# Design review: a minibinder for a Myxococcota hydrogen peroxide-inducible protein activator

Target sequence: MAAGPTITQLEYILAVFETGHFGRAAARVGISQPTLSAQIHKAEVELGVTIFDRRTKPIEATPPGRAVIEHAQQVVDAHQSLVRHAAGKFEEPAGRFALGVIPTLAPYVLPWFLRRFAQAYPAVELAIYERPTDELVTEMVHNRVDAALLATPLDERAIEERVLFHDPFYVYGHPDEALLRAAEVEVEELDPRKLWLLEDGHCVRTQVINFCGIREREHLGSVSFAGGSLETLRRLIDASEGYTLIPETYARTLTKATRRRCVRAFASRTPTREISLVHHRRTWKRDILDALEAEISASIPRALAQVDGEGETLPVRVR

Starting binder sequence: MTIDEVKAKAKEELADEADSGIYIVIESGNTFIVLLRYEKDGKTRFKVYKFNADTDDFELIED

Structure prediction before any mutation:
Amino acid sequence: MAAGPTITQLEYILAVFETGHFGRAAARVGISQPTLSAQIHKAEVELGVTIFDRRTKPIEATPPGRAVIEHAQQVVDAHQSLVRHAAGKFEEPAGRFALGVIPTLAPYVLPWFLRRFAQAYPAVELAIYERPTDELVTEMVHNRVDAALLATPLDERAIEERVLFHDPFYVYGHPDEALLRAAEVEVEELDPRKLWLLEDGHCVRTQVINFCGIREREHLGSVSFAGGSLETLRRLIDASEGYTLIPETYARTLTKATRRRCVRAFASRTPTREISLVHHRRTWKRDILDALEAEISASIPRALAQVDGEGETLPVRVR
Amino acid sequence: MTIDEVKAKAKEELADEADSGIYIVIESGNTFIVLLRYEKDGKTRFKVYKFNADTDDFELIED
Repeated sequence: MAAGPTITQLEYILAVFETGHFGRAAARVGISQPTLSAQIHKAEVELGVTIFDRRTKPIEATPPGRAVIEHAQQVVDAHQSLVRHAAGKFEEPAGRFALGVIPTLAPYVLPWFLRRFAQAYPAVELAIYERPTDELVTEMVHNRVDAALLATPLDERAIEERVLFHDPFYVYGHPDEALLRAAEVEVEELDPRKLWLLEDGHCVRTQVINFCGIREREHLGSVSFAGGSLETLRRLIDASEGYTLIPETYARTLTKATRRRCVRAFASRTPTREISLVHHRRTWKRDILDALEAEISASIPRALAQVDGEGETLPVRVR
Repeated sequence: MTIDEVKAKAKEELADEADSGIYIVIESGNTFIVLLRYEKDGKTRFKVYKFNADTDDFELIED
């Protein structure tokens, strides 16, 4: 068998990474600094990688060392899970968990559950990454993200999807727009020249383009300014003209007065996105994943929880 | 900066938040939201900080 670093050596490496200091790391793990340094050096030799740049203060990982540290964290987490399971102490979810969230959900959905989750599961350390869908899928396949909140279906074989709710779209428009004179809107009434869209890379952009039947190569009217967020897009419309589509998760953050003036439902075809908690099919962190799903599900506003999937679910990716 | 680097910086600079554990870190661009869990009078409490990697500052936004 080829030799490799021990679990203990991986824990030492992680302690140095977390503290930025060999002395503090040694104190944390209960050994002398010379012993810690020697054990890490031994692991570096066995791996053929220099993990730390000892010239920096605080101590920093080398570029190849960061890759080692990412894998080391996964090994240590899995080992801790094994030990807890074998001891019959698998009653409380614990450990590190990396959750991705797409930008059109993060500011509006995270506040529903984070504090409750933090109170209910104090042994879980949650790291949250706000990233576009395709980046999060790549990160999950490479085990750098444990799960993600995003729009589905993804049509990814390695990914399992736990559907949480359906998020209908509304028109948000300047109150002076003729489109907003009616109580409800038909998709055929949307003028592409007045339609504002988010930048490329947002699933919401692709969903809106496909629903409206706009060809990708055709020039959209005055949508040459690509806004970074739904909030920015709304403010640009308020200051000028036109309209966009917004999901109900965002629309709920608007005042009743703003919704009455500026928001309209679709009459016949309600465009809807499916929102899921997705994860790698072979995840070993199912206890934390189940806890997270339960807390998110309990936090879903009743009106959204009651939306059935019979609306026109929009494709996440261009086909 | 990575979430782990922000955690380490928060532990160093927010150390006066005795008995506190950094519980959740959210990364959005160059901005990080740090939820700091602590115990007071037998109750779990949270402080929320905003950290901007460009200015290297923690700002308390909720106590």

The target was a hydrogen peroxide-inducible protein activator from Myxococcota, possibly a single domain of it. The first strand of the 63-residue binder paired with a target strand running from Val124 to Glu130. Side chains from the binder's sheet met a helical surface that included target Leu110, Leu114, Arg115, Ala118 and Gln119, while the binder's helix reached target Arg96, Glu125, Ala127 and Tyr129.

Every structure and binding outcome described here was computed rather than measured. Each variant was made from, and compared with, the best design at that point, called the parent.

## The binder's sheet and the target's helical surface

The first variant was E5A/L35N. Binder Glu5, in the helix, had grazed target Arg66, and Leu35, in the second strand, had brushed target Arg115 and Ala118. Predicted binding got worse. Neither new residue kept a steady contact, and binder Ile26 lost target Leu110. A polar asparagine may have suited this partly hydrophobic patch poorly, though the two changes were not separated.

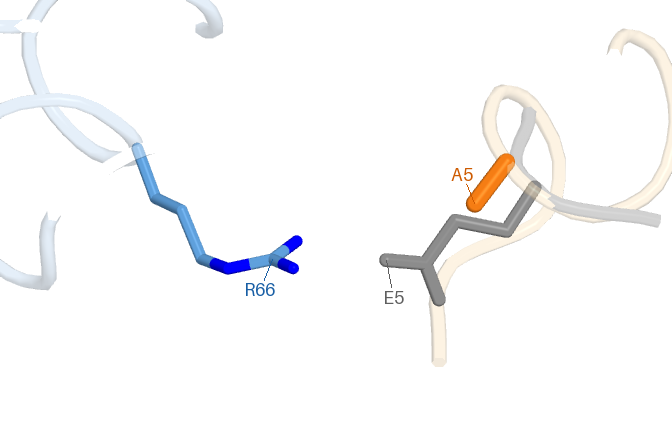
E5A is shown beside target Arg66, with the old side chain in gray, the new one in orange and the target in blue. Each close-up shows one of several predicted models, with close polar atoms joined by dashes; the discussion ignores those that don't recur across predictions.

Y23W/S28Y altered both ends of the pairing strand. Binder Tyr23 had rested on target Pro122 and paired with the Leu126 backbone, while binder Ser28 had hydrogen-bonded to target Glu130. Introduced into the parent, the pair produced a large loss in predicted binding. The binder could not be placed reliably, perhaps because one or both larger rings obstructed strand pairing.

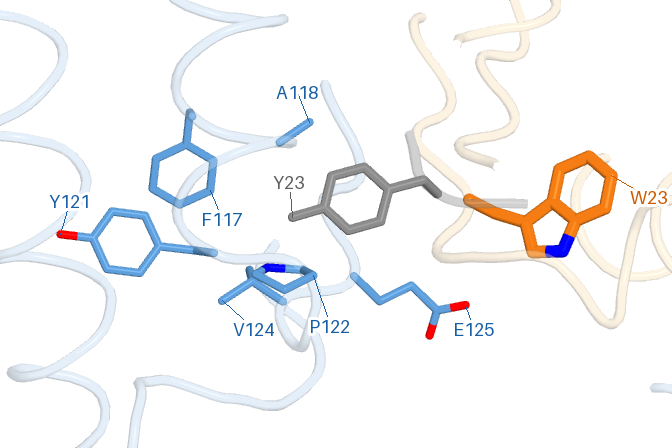
Y23W is shown with target Phe117, Ala118, Tyr121, Pro122, Val124 and Glu125.

R37K replaced a second-strand arginine that had lightly touched target Ala118 and Pro122. The outcome was a less stable modelled complex. Lys37 found no steady partner, and binder Ile26 again lost target Leu110. Since the charge was preserved, arginine's reach or its broad, hydrogen-bonding guanidinium group probably mattered.

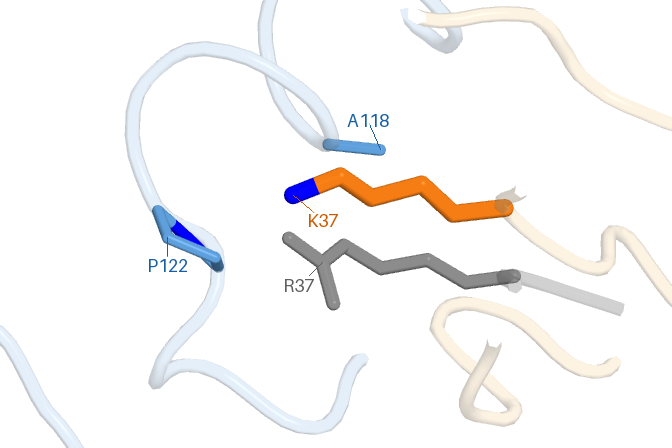
R37K appears next to target Ala118 and Pro122.

D4V/E27M/R37Q neutralized three binder charges. Asp4 and Glu27 had formed salt bridges with target Arg96 and Arg131, respectively, and Arg37 had skimmed target Ala118 and Pro122. The predicted effect was much weaker binding, and no dependable arrangement of the complex emerged. Giving up both salt bridges along with the arginine may have been too costly, but no single change could be blamed.

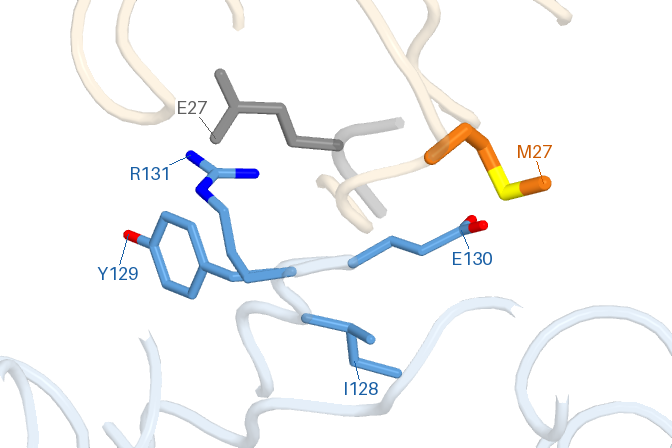
E27M is laid onto the parent's pose beside target Ile128, Tyr129, Glu130 and Arg131.

## The target loop at Pro122 and its neighboring helix

In I22N/T44V, first-strand Ile22 had lacked a steady target contact, and third-strand Thr44 had leaned on target Gln119. With these changes, computed affinity rose, and the variant became the parent. Asn22 lay against target Pro122 and hydrogen-bonded to the backbone there and at Val124. Val44 kept the Gln119 contact, and binder Leu35 settled against target Arg115. The amide's new bonds offered the likeliest explanation, although I22N was not tried alone.

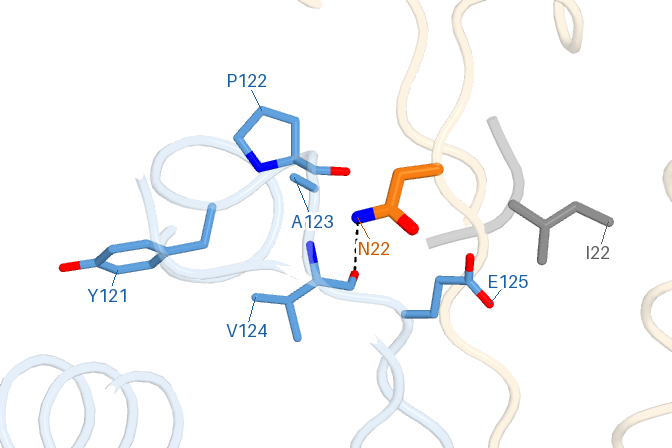
I22N is shown along target Tyr121 to Glu125, with the old binder laid onto the new pose.

N22Q/E27Q lengthened that loop-binding amide and neutralized the binder glutamate bridging to target Arg131. By prediction, this variant bound about as tightly as the parent, which was retained. Gln22 hydrogen-bonded to the backbone of target Tyr121, Pro122 and Val124, and Gln27 held target Arg131 through a hydrogen bond. A neutral polar partner for that arginine seemed adequate, unless the changes offset each other.

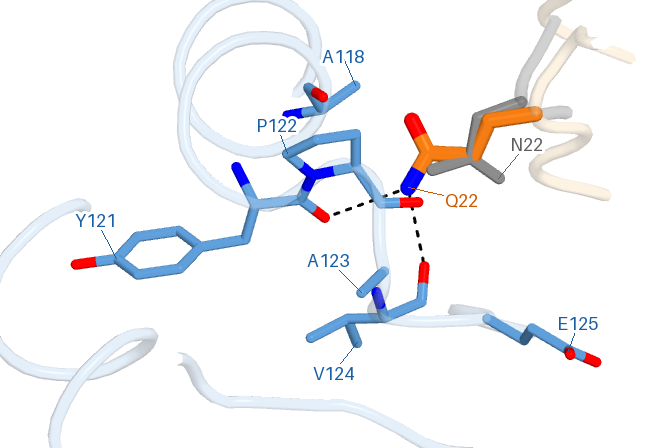
N22Q is drawn with target Ala118 and Tyr121 to Glu125.

F46Y/E62W involved the binder's third and fourth strands. Phe46 had covered target Arg115 and Ala118, and Glu62 had formed a salt bridge with the same arginine. Here, modelled binding got far worse, leaving no trustworthy contacts to inspect. Possible causes were the lost charge pair, the bulk of tryptophan and a partly buried tyrosine hydroxyl.

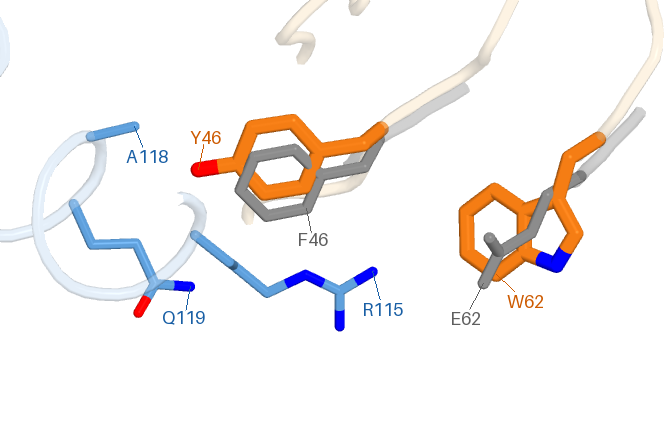
F46Y/E62W is shown with target Arg115, Ala118 and Gln119.

Next came I24L/V48A. Binder Ile24, in the pairing strand, had nestled among target Leu114, Ala118, Leu126 and Ile128, while third-strand Val48 had just reached target Arg115. The changes brought a steep loss in computed binding, and the binder's position became uncertain. Leucine's different branching may have fitted the hydrophobic pocket badly, or alanine may have loosened the binder's own packing.

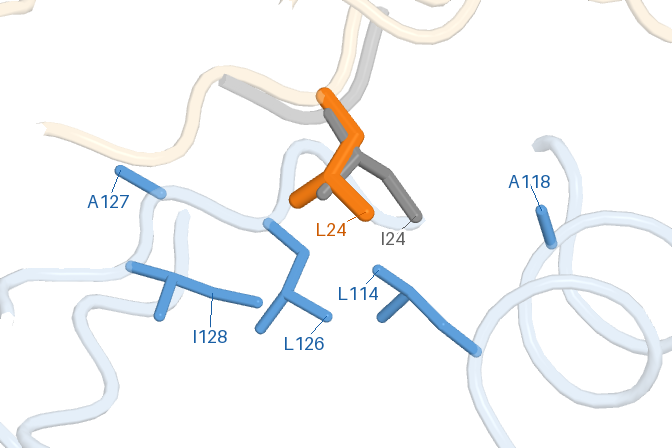
I24L is laid onto the parent's pose among target Leu114, Ala118, Leu126, Ala127 and Ile128.

## The binder's helix and hydrophobic contacts

D4M/V25I/F58W spanned the binder. Asp4 had bridged to target Arg96, Val25 had paired with the backbone of target Ile128, and fourth-strand Phe58 had made no steady contact. The combination stabilized the predicted complex and was carried forward. Met4 grazed target Gln73, Ile25 paired with target Leu126 as well as Ile128, and Trp58 found no lasting partner. Binder Lys7 regained a salt bridge with target Glu125. Better seating of the strand may have helped, but the responsible change remained unclear.

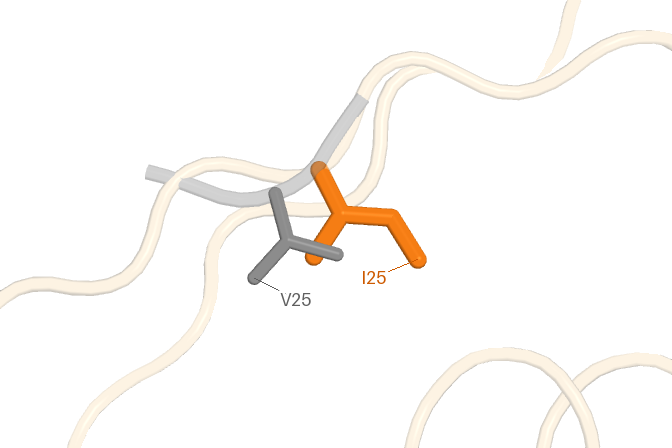
V25I is shown alone, with no target residue close enough to draw.

F46I replaced the binder ring lying over target Arg115 and Ala118. The expected effect was stronger binding, and this variant became the parent. Ile46 contacted target Arg115 and Gln119. Binder Asn22 and the Tyr23 backbone engaged target Glu125, and binder Arg37 hydrogen-bonded to the backbone of target Tyr121. The smaller, strand-favoring side chain apparently let the sheet sit more snugly against the loop.

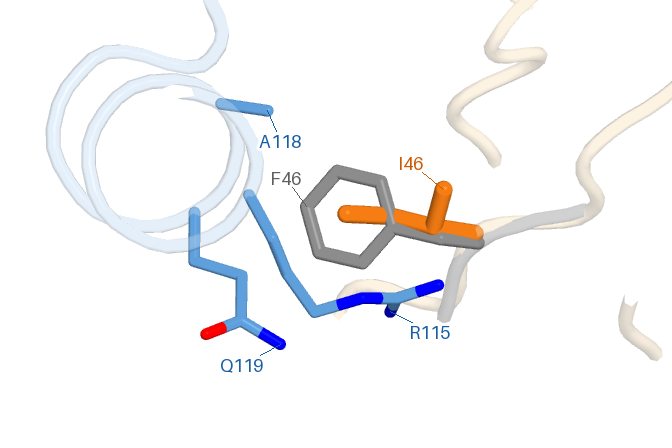
F46I is shown with target Arg115, Ala118 and Gln119, with the old binder laid onto the new pose.

I24V/E62S shortened two binder side chains: Ile24, which had touched target Leu114, Ala118 and Leu126, and Glu62, the salt-bridge partner of target Arg115. Predicted affinity fell. Val24 kept both leucines but lost Ala118, and Ser62 only brushed Arg115. Both an underfilled pocket and the missing bridge could have contributed.

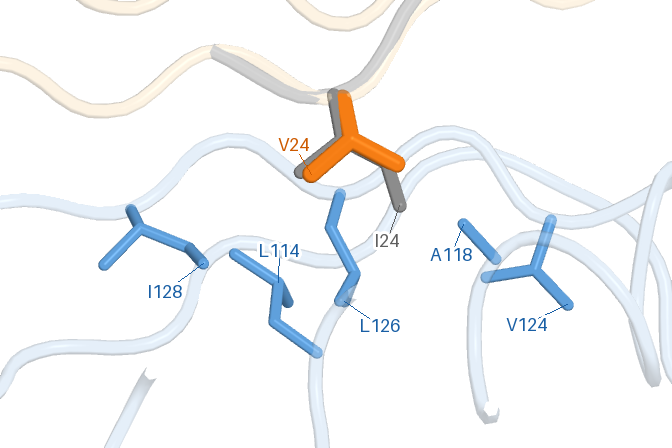
I24V appears among target Leu114, Ala118, Val124, Leu126 and Ile128.

I24V/R37K/D63E repeated that pocket change in different company. Binder Arg37 had by now been hydrogen-bonding to the backbone of target Ala118, Tyr121 and Val124, while terminal Asp63 had no steady contact. This variant was predicted to bind less tightly than the parent. Val24 again lost target Ala118, Lys37 bonded to the backbone of target Pro122 and Val124, and Glu63 skimmed target Arg115. The earlier loss with R37K alone suggested that lysine was partly responsible.

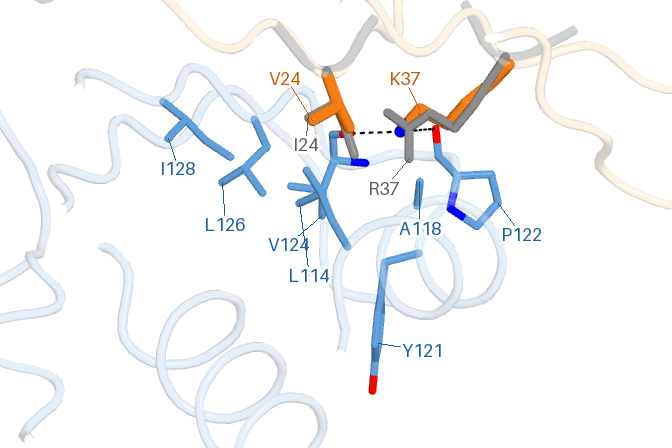
I24V/R37K is shown with target residues including Leu114, Ala118, Tyr121, Pro122 and Val124.

## Along the paired strands and their flanks

In I3M/E27A, helix residue Ile3 had rested on target Ala127 and Tyr129, and Glu27 had contacted target Tyr129 and bridged to Arg131. Computed binding got much worse. Met3 kept its position's contacts and added target Ile128, whereas Ala27 retained only the backbone pairing. Given the earlier tolerance of glutamine, the loss of a long polar side chain at position 27 was the more plausible cause.

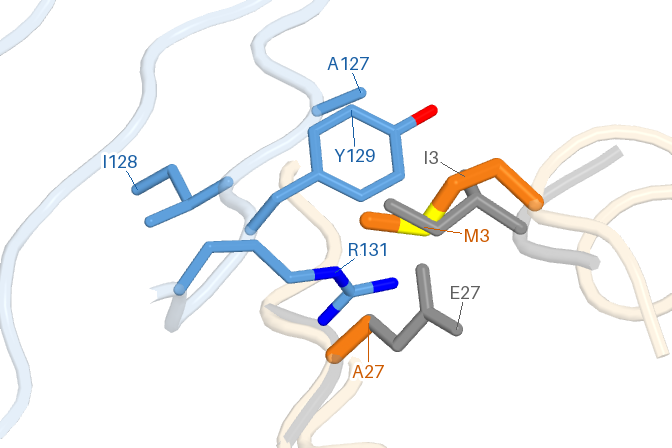
I3M/E27A is drawn with target Ala127, Ile128, Tyr129 and Arg131.

I26V trimmed a pairing-strand residue that had touched target Leu110, Leu114 and Ile128. It produced essentially no net change in predicted binding and was not kept. Val26 lost Leu114 but held the other two, which apparently gave enough hydrophobic cover.

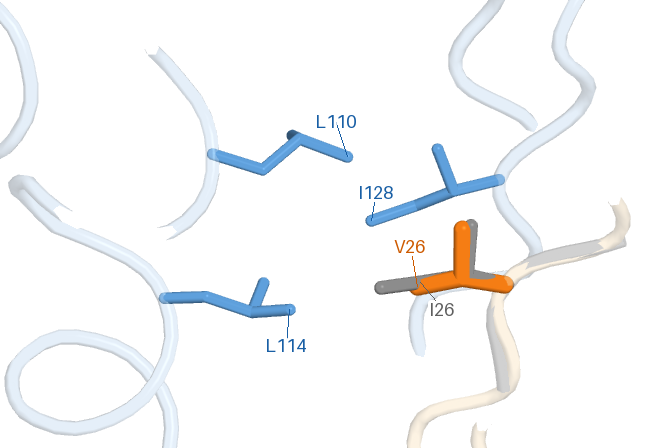
I26V appears beside target Leu110, Leu114 and Ile128.

Before N22D/Y23K/L35F, binder Asn22 had bonded to the target Pro122 backbone and touched Glu125. The binder's Tyr23 backbone had bonded to that glutamate, and Leu35 had met target Leu114. The changes greatly destabilized the modelled complex. Asp22 scarcely reached Pro122, Lys23 paired with the target Leu126 backbone, and Phe35 kept Leu114, while binder Arg37 lost its bond to target Tyr121. Aspartate's charged side chain cannot donate a hydrogen bond and may have been repelled by Glu125, though the other changes could also have hurt.

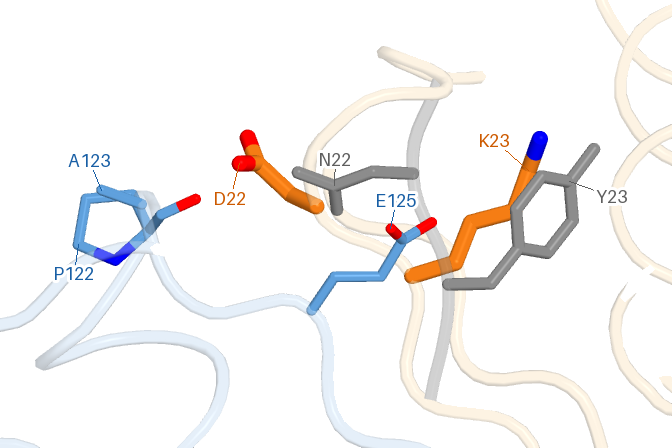
N22D/Y23K is shown with target Pro122, Ala123 and Glu125.

M4D/E12K/I26V combined two helix changes with the same trim of Ile26. In the parent, binder Met4 had contacted target Phe17, Ile69 and Gln73, and binder Glu12 had bridged to target Arg24. Predicted affinity stayed about where it was, and the parent stood. Asp4 touched target Phe17 and restored the bridge to target Arg96, Lys12 had no steady partner, and Val26 again lost target Leu114. One salt bridge may have compensated for the other.

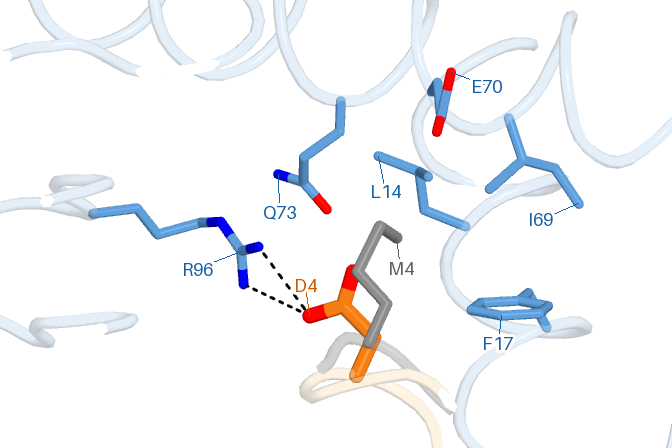
M4D is drawn among target Leu14, Phe17, Ile69, Glu70, Gln73 and Arg96.

S28N/L35K replaced the binder serine bonded to target Glu130 and the leucine resting on target Leu114. The computed effect was far weaker binding, with no reliable placement of the binder. Lysine beside a hydrophobic patch and near target Arg115 was probably unfavorable, and asparagine may have crowded the end of the strand.

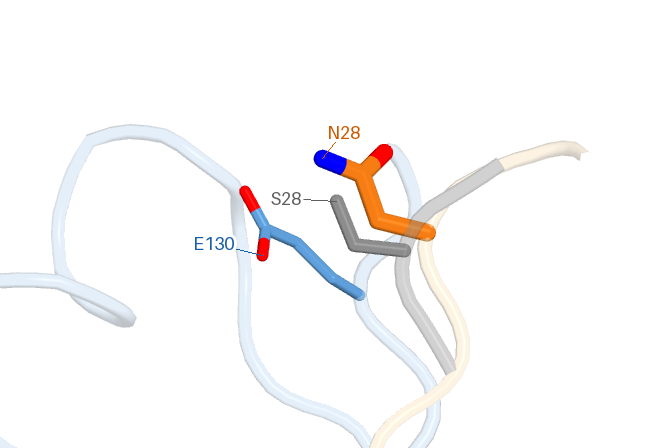
S28N appears next to target Glu130.

## The whole interface and what it favored

The best design was the F46I variant, which carried D4M/I22N/V25I/T44V/F46I/F58W relative to the start and was predicted to bind far better, in a confidently modelled complex.

Final binder sequence: MTIMEVKAKAKEELADEADSGNYIIIESGNTFIVLLRYEKDGKVRIKVYKFNADTDDWELIED

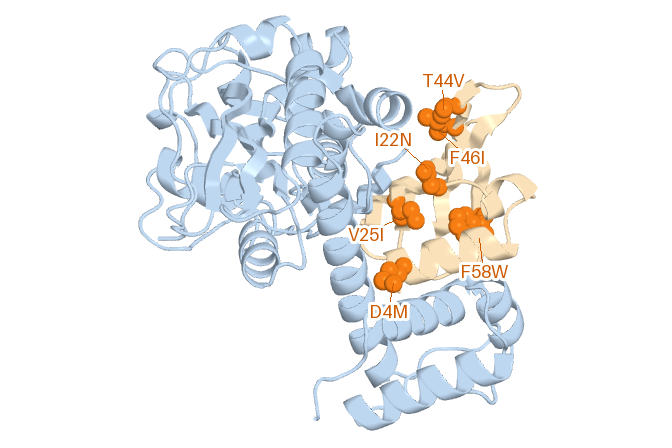
The final complex shows the target in pale blue, the binder in pale orange and the side chains that differ from the start as orange spheres.

The predictions favored a binder strand paired through positions 25 and 27 with target Leu126, Ile128 and Glu130, flanked by aliphatic side chains. Binder Ile24 and Leu35 covered the patch around target Leu114, and position 26 accepted isoleucine or valine. Single changes gave the clearest preferences: isoleucine over phenylalanine at 46, and arginine over lysine at 37.

Around that center, the predictions favored an amide at binder position 22 for the target loop's backbone, glutamate or glutamine at 27 for target Arg131, serine at 28 for target Glu130, and glutamate at 62 for target Arg115. Position 4 appeared to accommodate methionine or aspartate.

The choices to avoid were inferred mostly from combined changes and so were less certain. Poorer predicted binding accompanied aspartate at binder position 22, tryptophan or lysine at 23, leucine or valine at 24, nonpolar residues at 27, larger residues at 28, polar or aromatic residues at 35, and removal of the charge at 62.